Engineer: The target is a VOC domain-containing protein with this sequence: MTVTGPDFIALQVRDVEAAARFFEQHLGLRRAPASPPGAVVFATEPVPFAVRAPLPGVDLDSVERPGLGVALWFGTSDAQQLHDRLAAAGVGIVAEPTDSPFGRMFTFTGPEGYTITAHGG

The starting design is an 87-residue minibinder: MSARRQRRLEAVADRLAESYDPDDERWRRALRAAVEAGGEDLLEVAAGALALRLLDRRGIRPGDEGYLGAYVMAVKAFKRELREILQ

Co-folded model of the target and the binder:
């Protein structure tokens, strides 16, 4: 038996369509042609991810910041350009752009307050 | 993709999923014709339709914690199988 590592990630959000539009419009991601009810899947590589309605028993109103303890990193060909676009659109910037061994990088607030780091370029 | 194209792909994919029989040459020909017309989008929508039917047969419900993950993994597996049929 062999485990190959993380190969799917789901973010629970109150408004699935609004969250999906965020990733589509601001990050330029393409929705998969099919998604099950209550979710929108993005066929990103190497790991697909989705936004989905909260699971039974999950109360996002009682959570200060979803995803606490998890780092979500998205690759981009130009982190500075992405930052400038997001900032101009009013997206909250958590960490300003800086150079790193992983390229230019910055951190922003996504749907529901999920913190996302973008890097590249 | 337009809403009209999406609905068309879904209708074709649903028919393929309902009659799914990967060992039947008539079914295989229908798949090939559908993918020729609808491209990669049709392949993915068909894999999605098959995934939903599989999850339903196994009693995996949308409220289950593992539902979305199971869906995504089933889609990956069906895409691989469908591509092999198309070779």

How does it sit on the target?

Analyst: All structures and outcomes here are computed predictions, with nothing measured at the bench. Much of the binder gathers around one target loop. Binder Met1, Glu44 and Val45 lie against target Pro33, whose backbone forms a hydrogen bond with binder Gln6. Binder Leu52, Tyr67, Leu68 and Tyr71 surround target Pro36. The binder's helix 4 also reaches target Asp7, Phe8 and nearby strands.

Engineer: What happens with D41Y and L52V together, both in helix 3?

Analyst: The design underperforms the start in silico. Binder Asp41 only grazes target Pro33, while Leu52 rests on target Pro36. The mutant has no reliable pose, so neither mutation can be singled out.

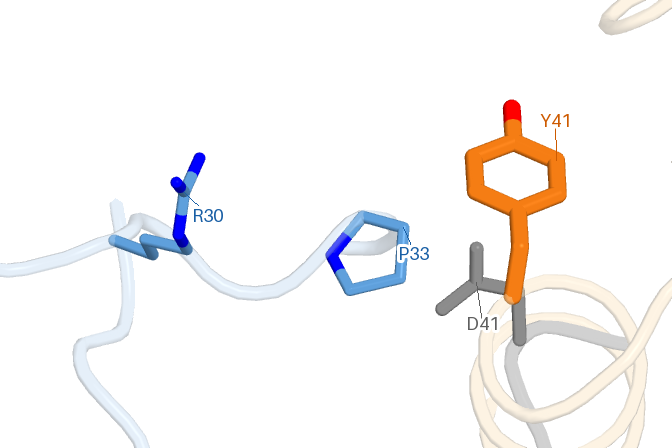
D41Y is shown near target Arg30 and Pro33, with the old side chain gray, the new one orange and target residues blue. Dashes in these pictures mark polar contacts in a single prediction; the text follows the consensus of the predictions, so the two can differ.

Engineer: What about E65V, in the loop before helix 4?

Analyst: Predicted affinity is about the same. Valine keeps little of the glutamate's contact with target Leu55, while binder Val72 picks up target Pro48. The start remains the working design.

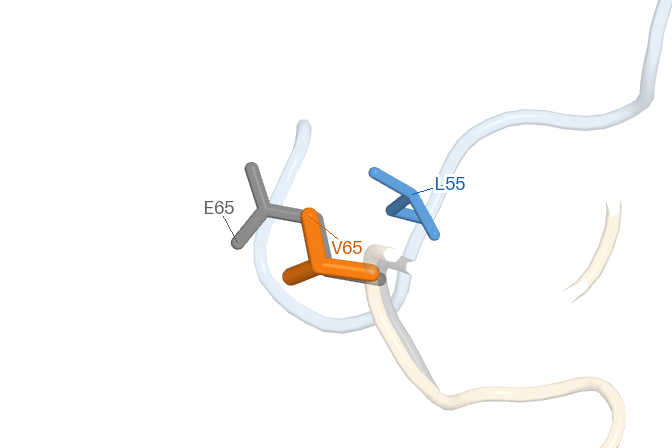
E65V appears beside target Leu55.

Engineer: And G48E, in helix 3?

Analyst: That is expected to hurt. Binder Gly48 just brushes target Ala34, and with glutamate the binder cannot be placed confidently. There may be no room for a long, charged side chain so near the loop.

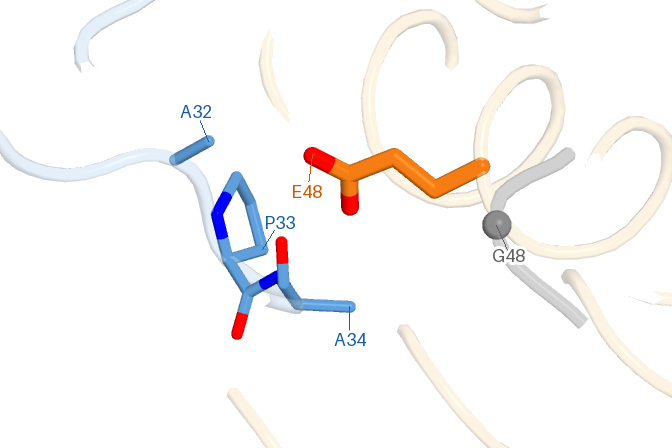
G48E is drawn with target Ala32, Pro33 and Ala34.

Engineer: How does G69W, in helix 4, fare?

Analyst: Predicted affinity is lower. The glycine makes only faint contact with target Phe8, and the tryptophan design has no dependable pose. Crowding is a possible cause.

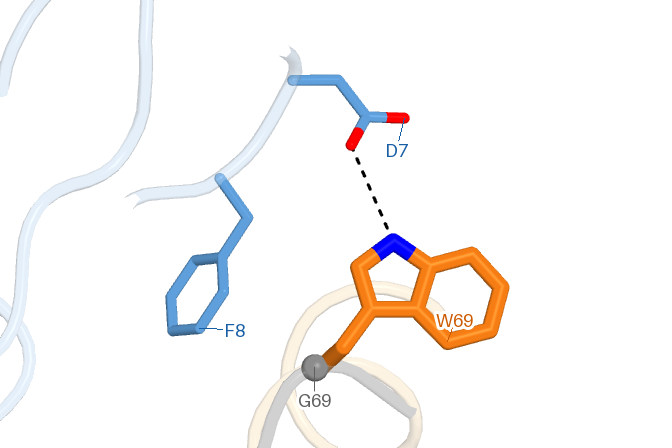
G69W is shown with target Asp7 and Phe8.

Engineer: Suppose Q6L, in helix 1, is paired with G69F?

Analyst: The pair underperforms in silico, and its placement is uncertain. Leucine's side chain cannot replace the hydrogen bond to target Pro33, and phenylalanine adds bulk near target Phe8. Either could be responsible.

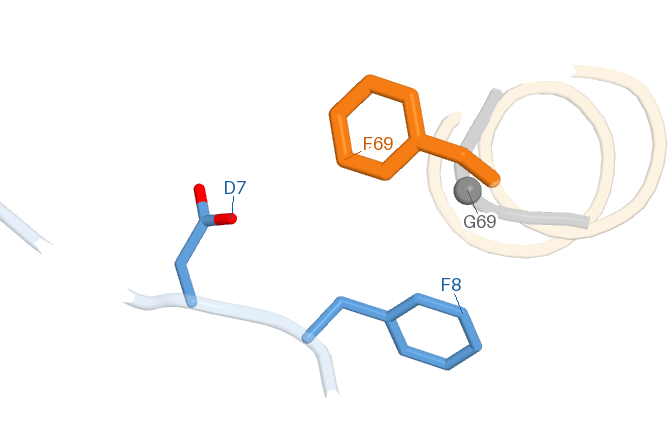
G69F appears with target Asp7 and Phe8.

Engineer: What does Y71W do in helix 4?

Analyst: It outperforms the start in silico and becomes the working design. Tyrosine covers target Ser35 and Pro36, and tryptophan keeps both while adding Ala34. Its broader ring system probably covers more of this loop, whose small side chains leave room for a flat aromatic face.

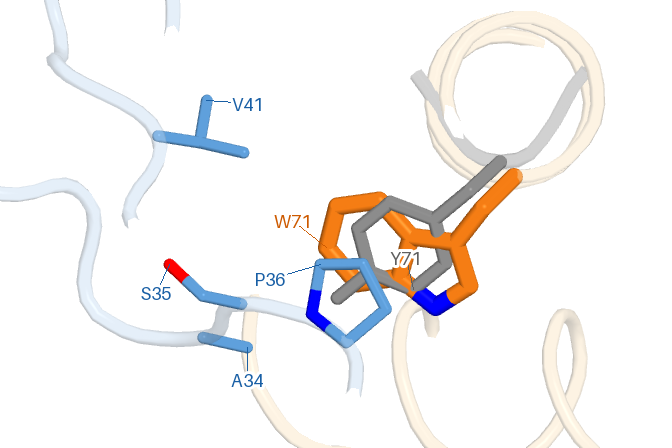
Y71W is drawn among target Ala34, Ser35, Pro36 and Val41.

Engineer: And Y67I, one helical turn earlier?

Analyst: Predicted affinity is far lower. Binder Tyr67 lies against target Pro36, and isoleucine leaves no trustworthy pose. Aromatic rings often stack well on proline, which a branched aliphatic side chain may be unable to imitate.

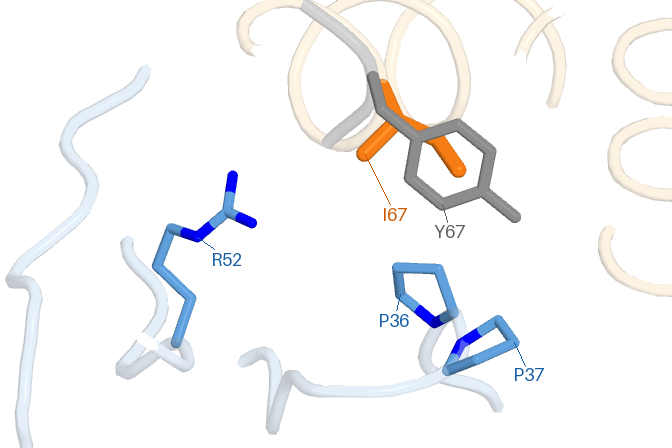
Y67I is shown near target Pro36, Pro37 and Arg52.

Engineer: What comes of E44W, in helix 3?

Analyst: It is expected to help, and joins Y71W in the working design. Glutamate meets only target Pro33, whereas tryptophan spans Ala32, Pro33 and Ala43. Binder Asp41 also settles against target Pro33. This nonpolar patch plausibly suits a large ring better than a carboxylate.

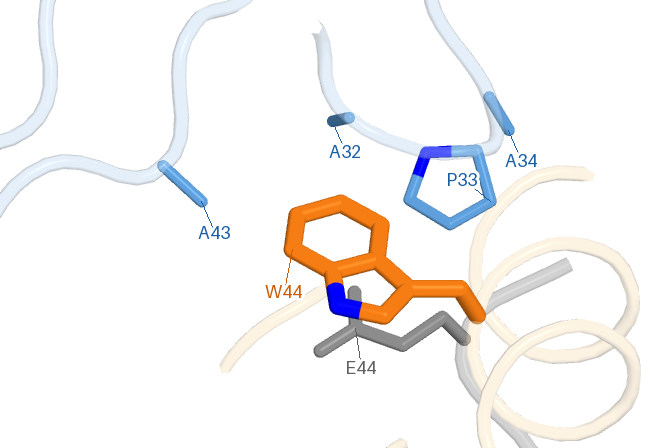
E44W appears with target Ala32, Pro33, Ala34 and Ala43.

Engineer: How about M73R, in helix 4?

Analyst: It underperforms by a wide margin in silico. In the working design, Met73 only skims target Asp7 and Phe8. Arginine forms a salt bridge with that aspartate, binder Trp44 gains packing and a backbone hydrogen bond at target Ala34, and binder Val72 reaches target Val41. These apparent gains do not explain the result.

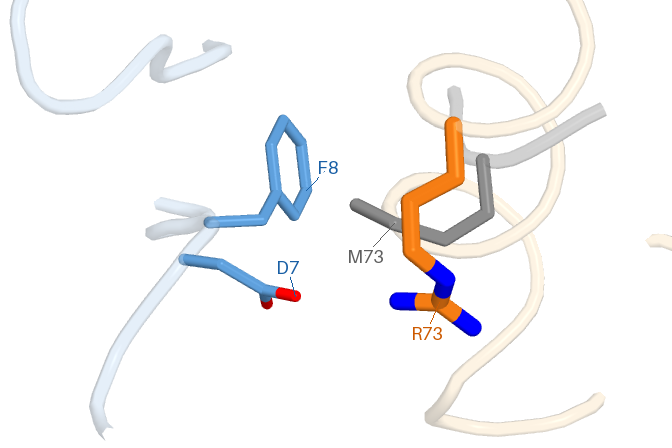
M73R is drawn beside target Asp7 and Phe8.

Engineer: What does E65A give?

Analyst: Essentially no change in predicted affinity, and it is not kept. Like valine, alanine hardly reaches target Leu55, suggesting that the glutamate's contact there contributes little.

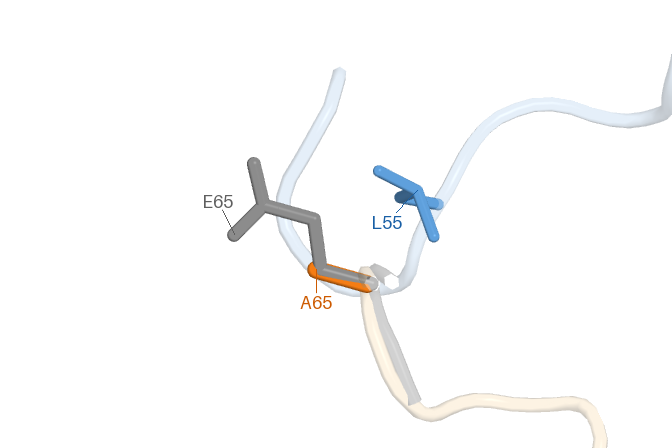
E65A is shown with target Leu55.

Engineer: And G69W combined with W71Y?

Analyst: Together they are expected to hurt greatly. Binder Trp69 hydrogen-bonds to target Asp7 and leans on Phe8, and binder Val72 gains target Val41. However, the working design's Trp71 covers target Ala34, Ser35, Pro36 and Val41, and tyrosine retains only Ser35 and Pro36. This design alone cannot separate the two effects.

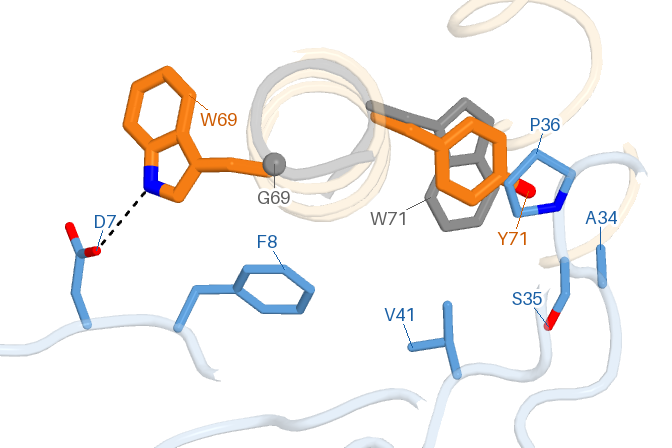
W71Y and G69W appear with target Asp7, Phe8, Ala34, Ser35, Pro36 and Val41.

Engineer: What about W71Y by itself?

Analyst: Predicted affinity is lower, probably because the smaller ring again gives up target Ala34 and Val41. The drop is smaller than for the pair, which suggests that G69W carries its own cost despite its new contacts.

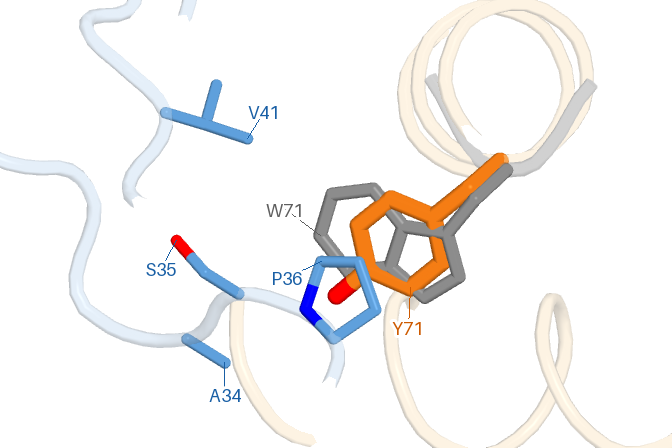
W71Y is drawn with target Ala34, Ser35, Pro36 and Val41.

Engineer: And W71V?

Analyst: That design underperforms severely in silico, with no convincing pose. Valine presumably cannot stretch across the target loop to Val41 as tryptophan does. The predicted preference follows size, with tryptophan ahead of tyrosine and valine well behind, so binder Trp71 stays.

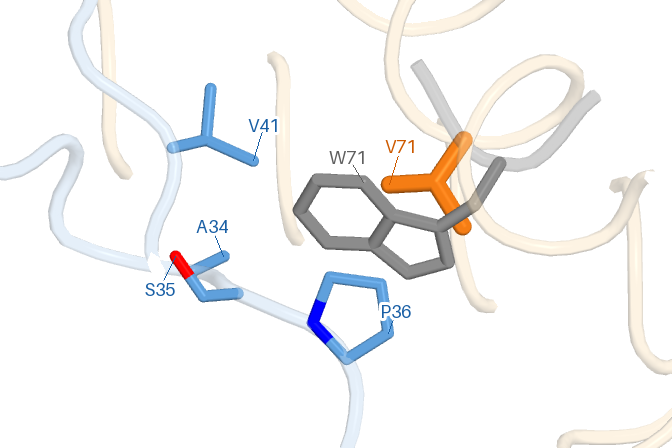
W71V is shown among target Ala34, Ser35, Pro36 and Val41.

Engineer: How do G69S and K76M, both in helix 4, fare together?

Analyst: They are expected to hurt. Serine, like glycine, only brushes target Phe8. Binder Lys76 lightly touches target Asp7 and Pro48, and methionine keeps only the latter. Losing a positive charge near the aspartate might matter, but these faint contacts do not settle the cause.

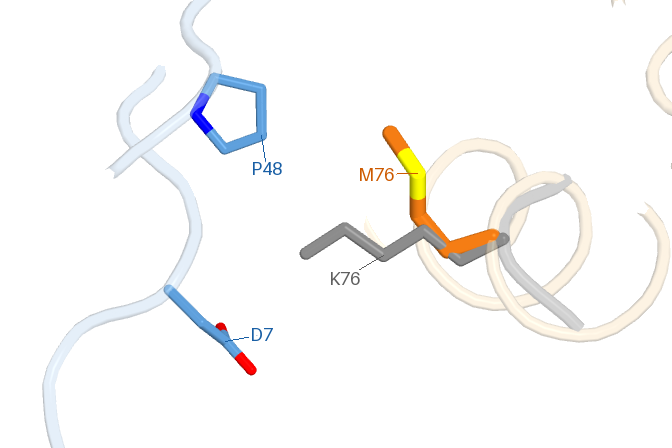
K76M appears near target Asp7 and Pro48.

Engineer: What about G63E, in the loop before helix 4, with L68V in that helix?

Analyst: Predicted affinity is higher, and both enter the working design. Binder Glu63 rests on target Pro56, where glycine only grazes Leu55 and Pro56. Binder Val68 lets go of target Ala50 but keeps Phe8, Pro36, Ala39 and Arg52. The backbone of binder Pro62 now hydrogen-bonds to target Arg52, while binder Tyr67 and Val72 gain target Pro37 and Val41, respectively. The shorter valine may let its neighbors sit closer, though neither mutation appears alone.

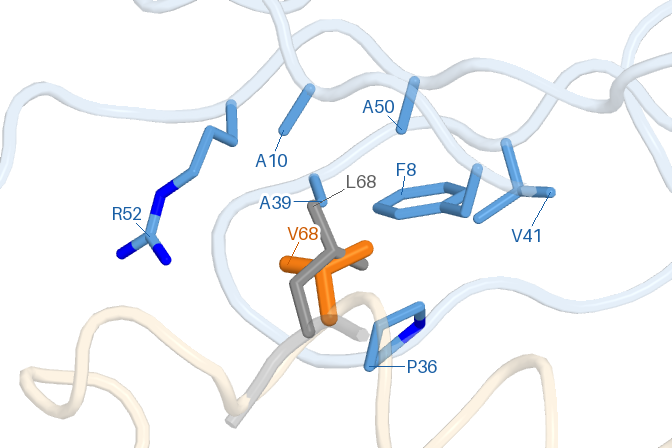
L68V is drawn with target Phe8, Ala10, Pro36, Ala39, Val41, Ala50 and Arg52.

Engineer: What is the effect of L52A, in helix 3?

Analyst: It underperforms the working design in silico. Leucine lies across target Pro36 and Pro37, while alanine holds no consistent contact. Binder Val45, Pro62 and Tyr67 also lose their links to target Pro33, Arg52 and Pro37, respectively. The leucine seems to help seat the wider interface.

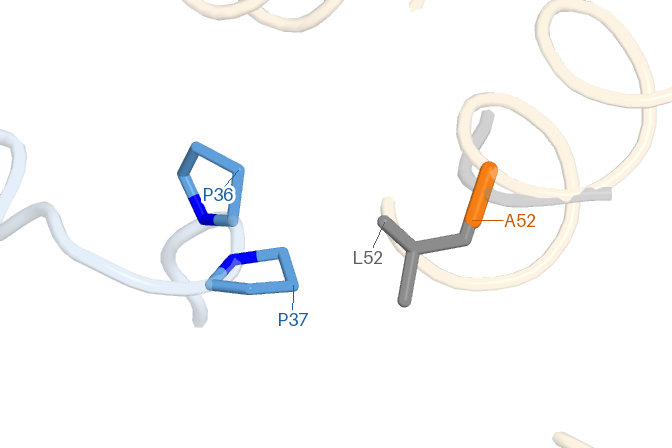
L52A is shown beside target Pro36 and Pro37.

Engineer: And E63T?

Analyst: Predicted affinity stays about level, so the working design keeps Glu63. Threonine also rests on target Pro56, although binder Val45 slips off target Pro33. The negative charge therefore looks dispensable.

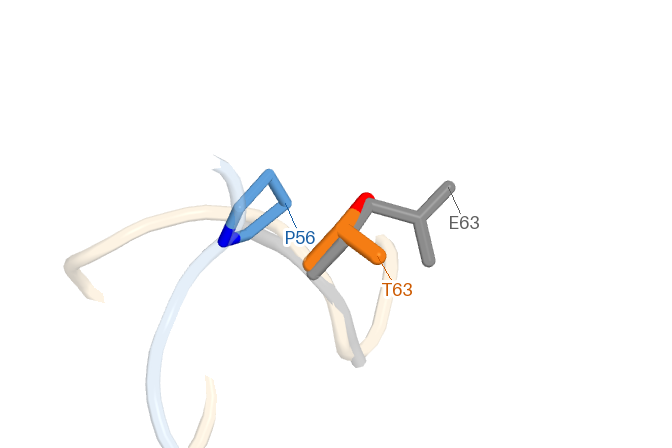
E63T appears next to target Pro56.

Engineer: What does W44E do?

Analyst: It is expected to hurt substantially. Glutamate retains target Pro33 but loses Ala32 and Ala43, and binder Asp41 loses its packing against that proline. This mirrors E44W and supports the idea that the patch favors broad nonpolar cover.

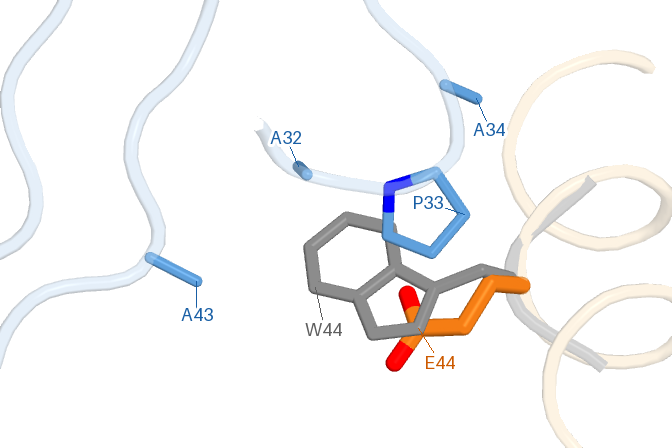
W44E is drawn with target Ala32, Pro33, Ala34 and Ala43.

Engineer: Which design is best overall?

Analyst: The one carrying E44W, G63E, L68V and Y71W, which far outperforms the start in silico and has a confidently predicted interface: MSARRQRRLEAVADRLAESYDPDDERWRRALRAAVEAGGEDLLWVAAGALALRLLDRRGIRPEDEGYVGAWVMAVKAFKRELREILQ

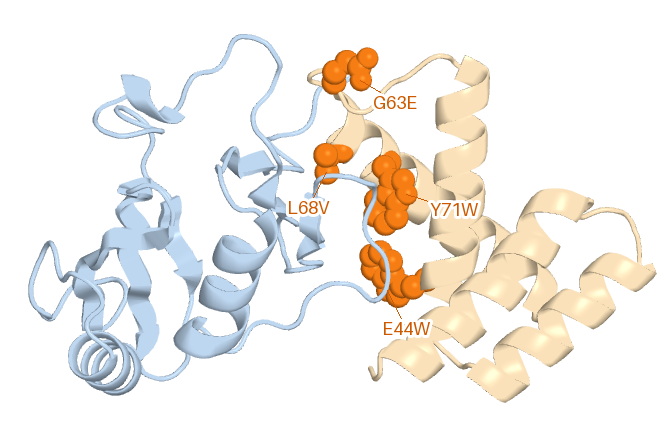
The final complex shows the target in pale blue and the binder in pale orange, with side chains that differ from the start as orange spheres.

Engineer: So what does this target want from a binder?

Analyst: The predictions favor broad aromatic and nonpolar cover of the target loop from Ala32 to Pro37. On the binder, that means tryptophan at 44 over target Ala32, Pro33 and Ala43, and tryptophan at 71 spanning target Ala34 through Pro36 and reaching Val41. Binder Leu52 and Tyr67 complete the cover at target Pro36 and Pro37. Valine at binder position 68 is favored in combination with glutamate or threonine at 63, while position 65 tolerates glutamate, valine or alanine.

The predictions disfavor smaller side chains at binder positions 44, 52, 67 and 71, glutamate in place of Gly48, and arginine in place of Met73. Glycine also looks safest at 69, although only tryptophan is examined there alone. An added salt bridge or hydrogen bond to target Asp7 is no assurance of higher predicted affinity. The clearest gains come from fitting large rings against the target's alanine- and proline-rich loop.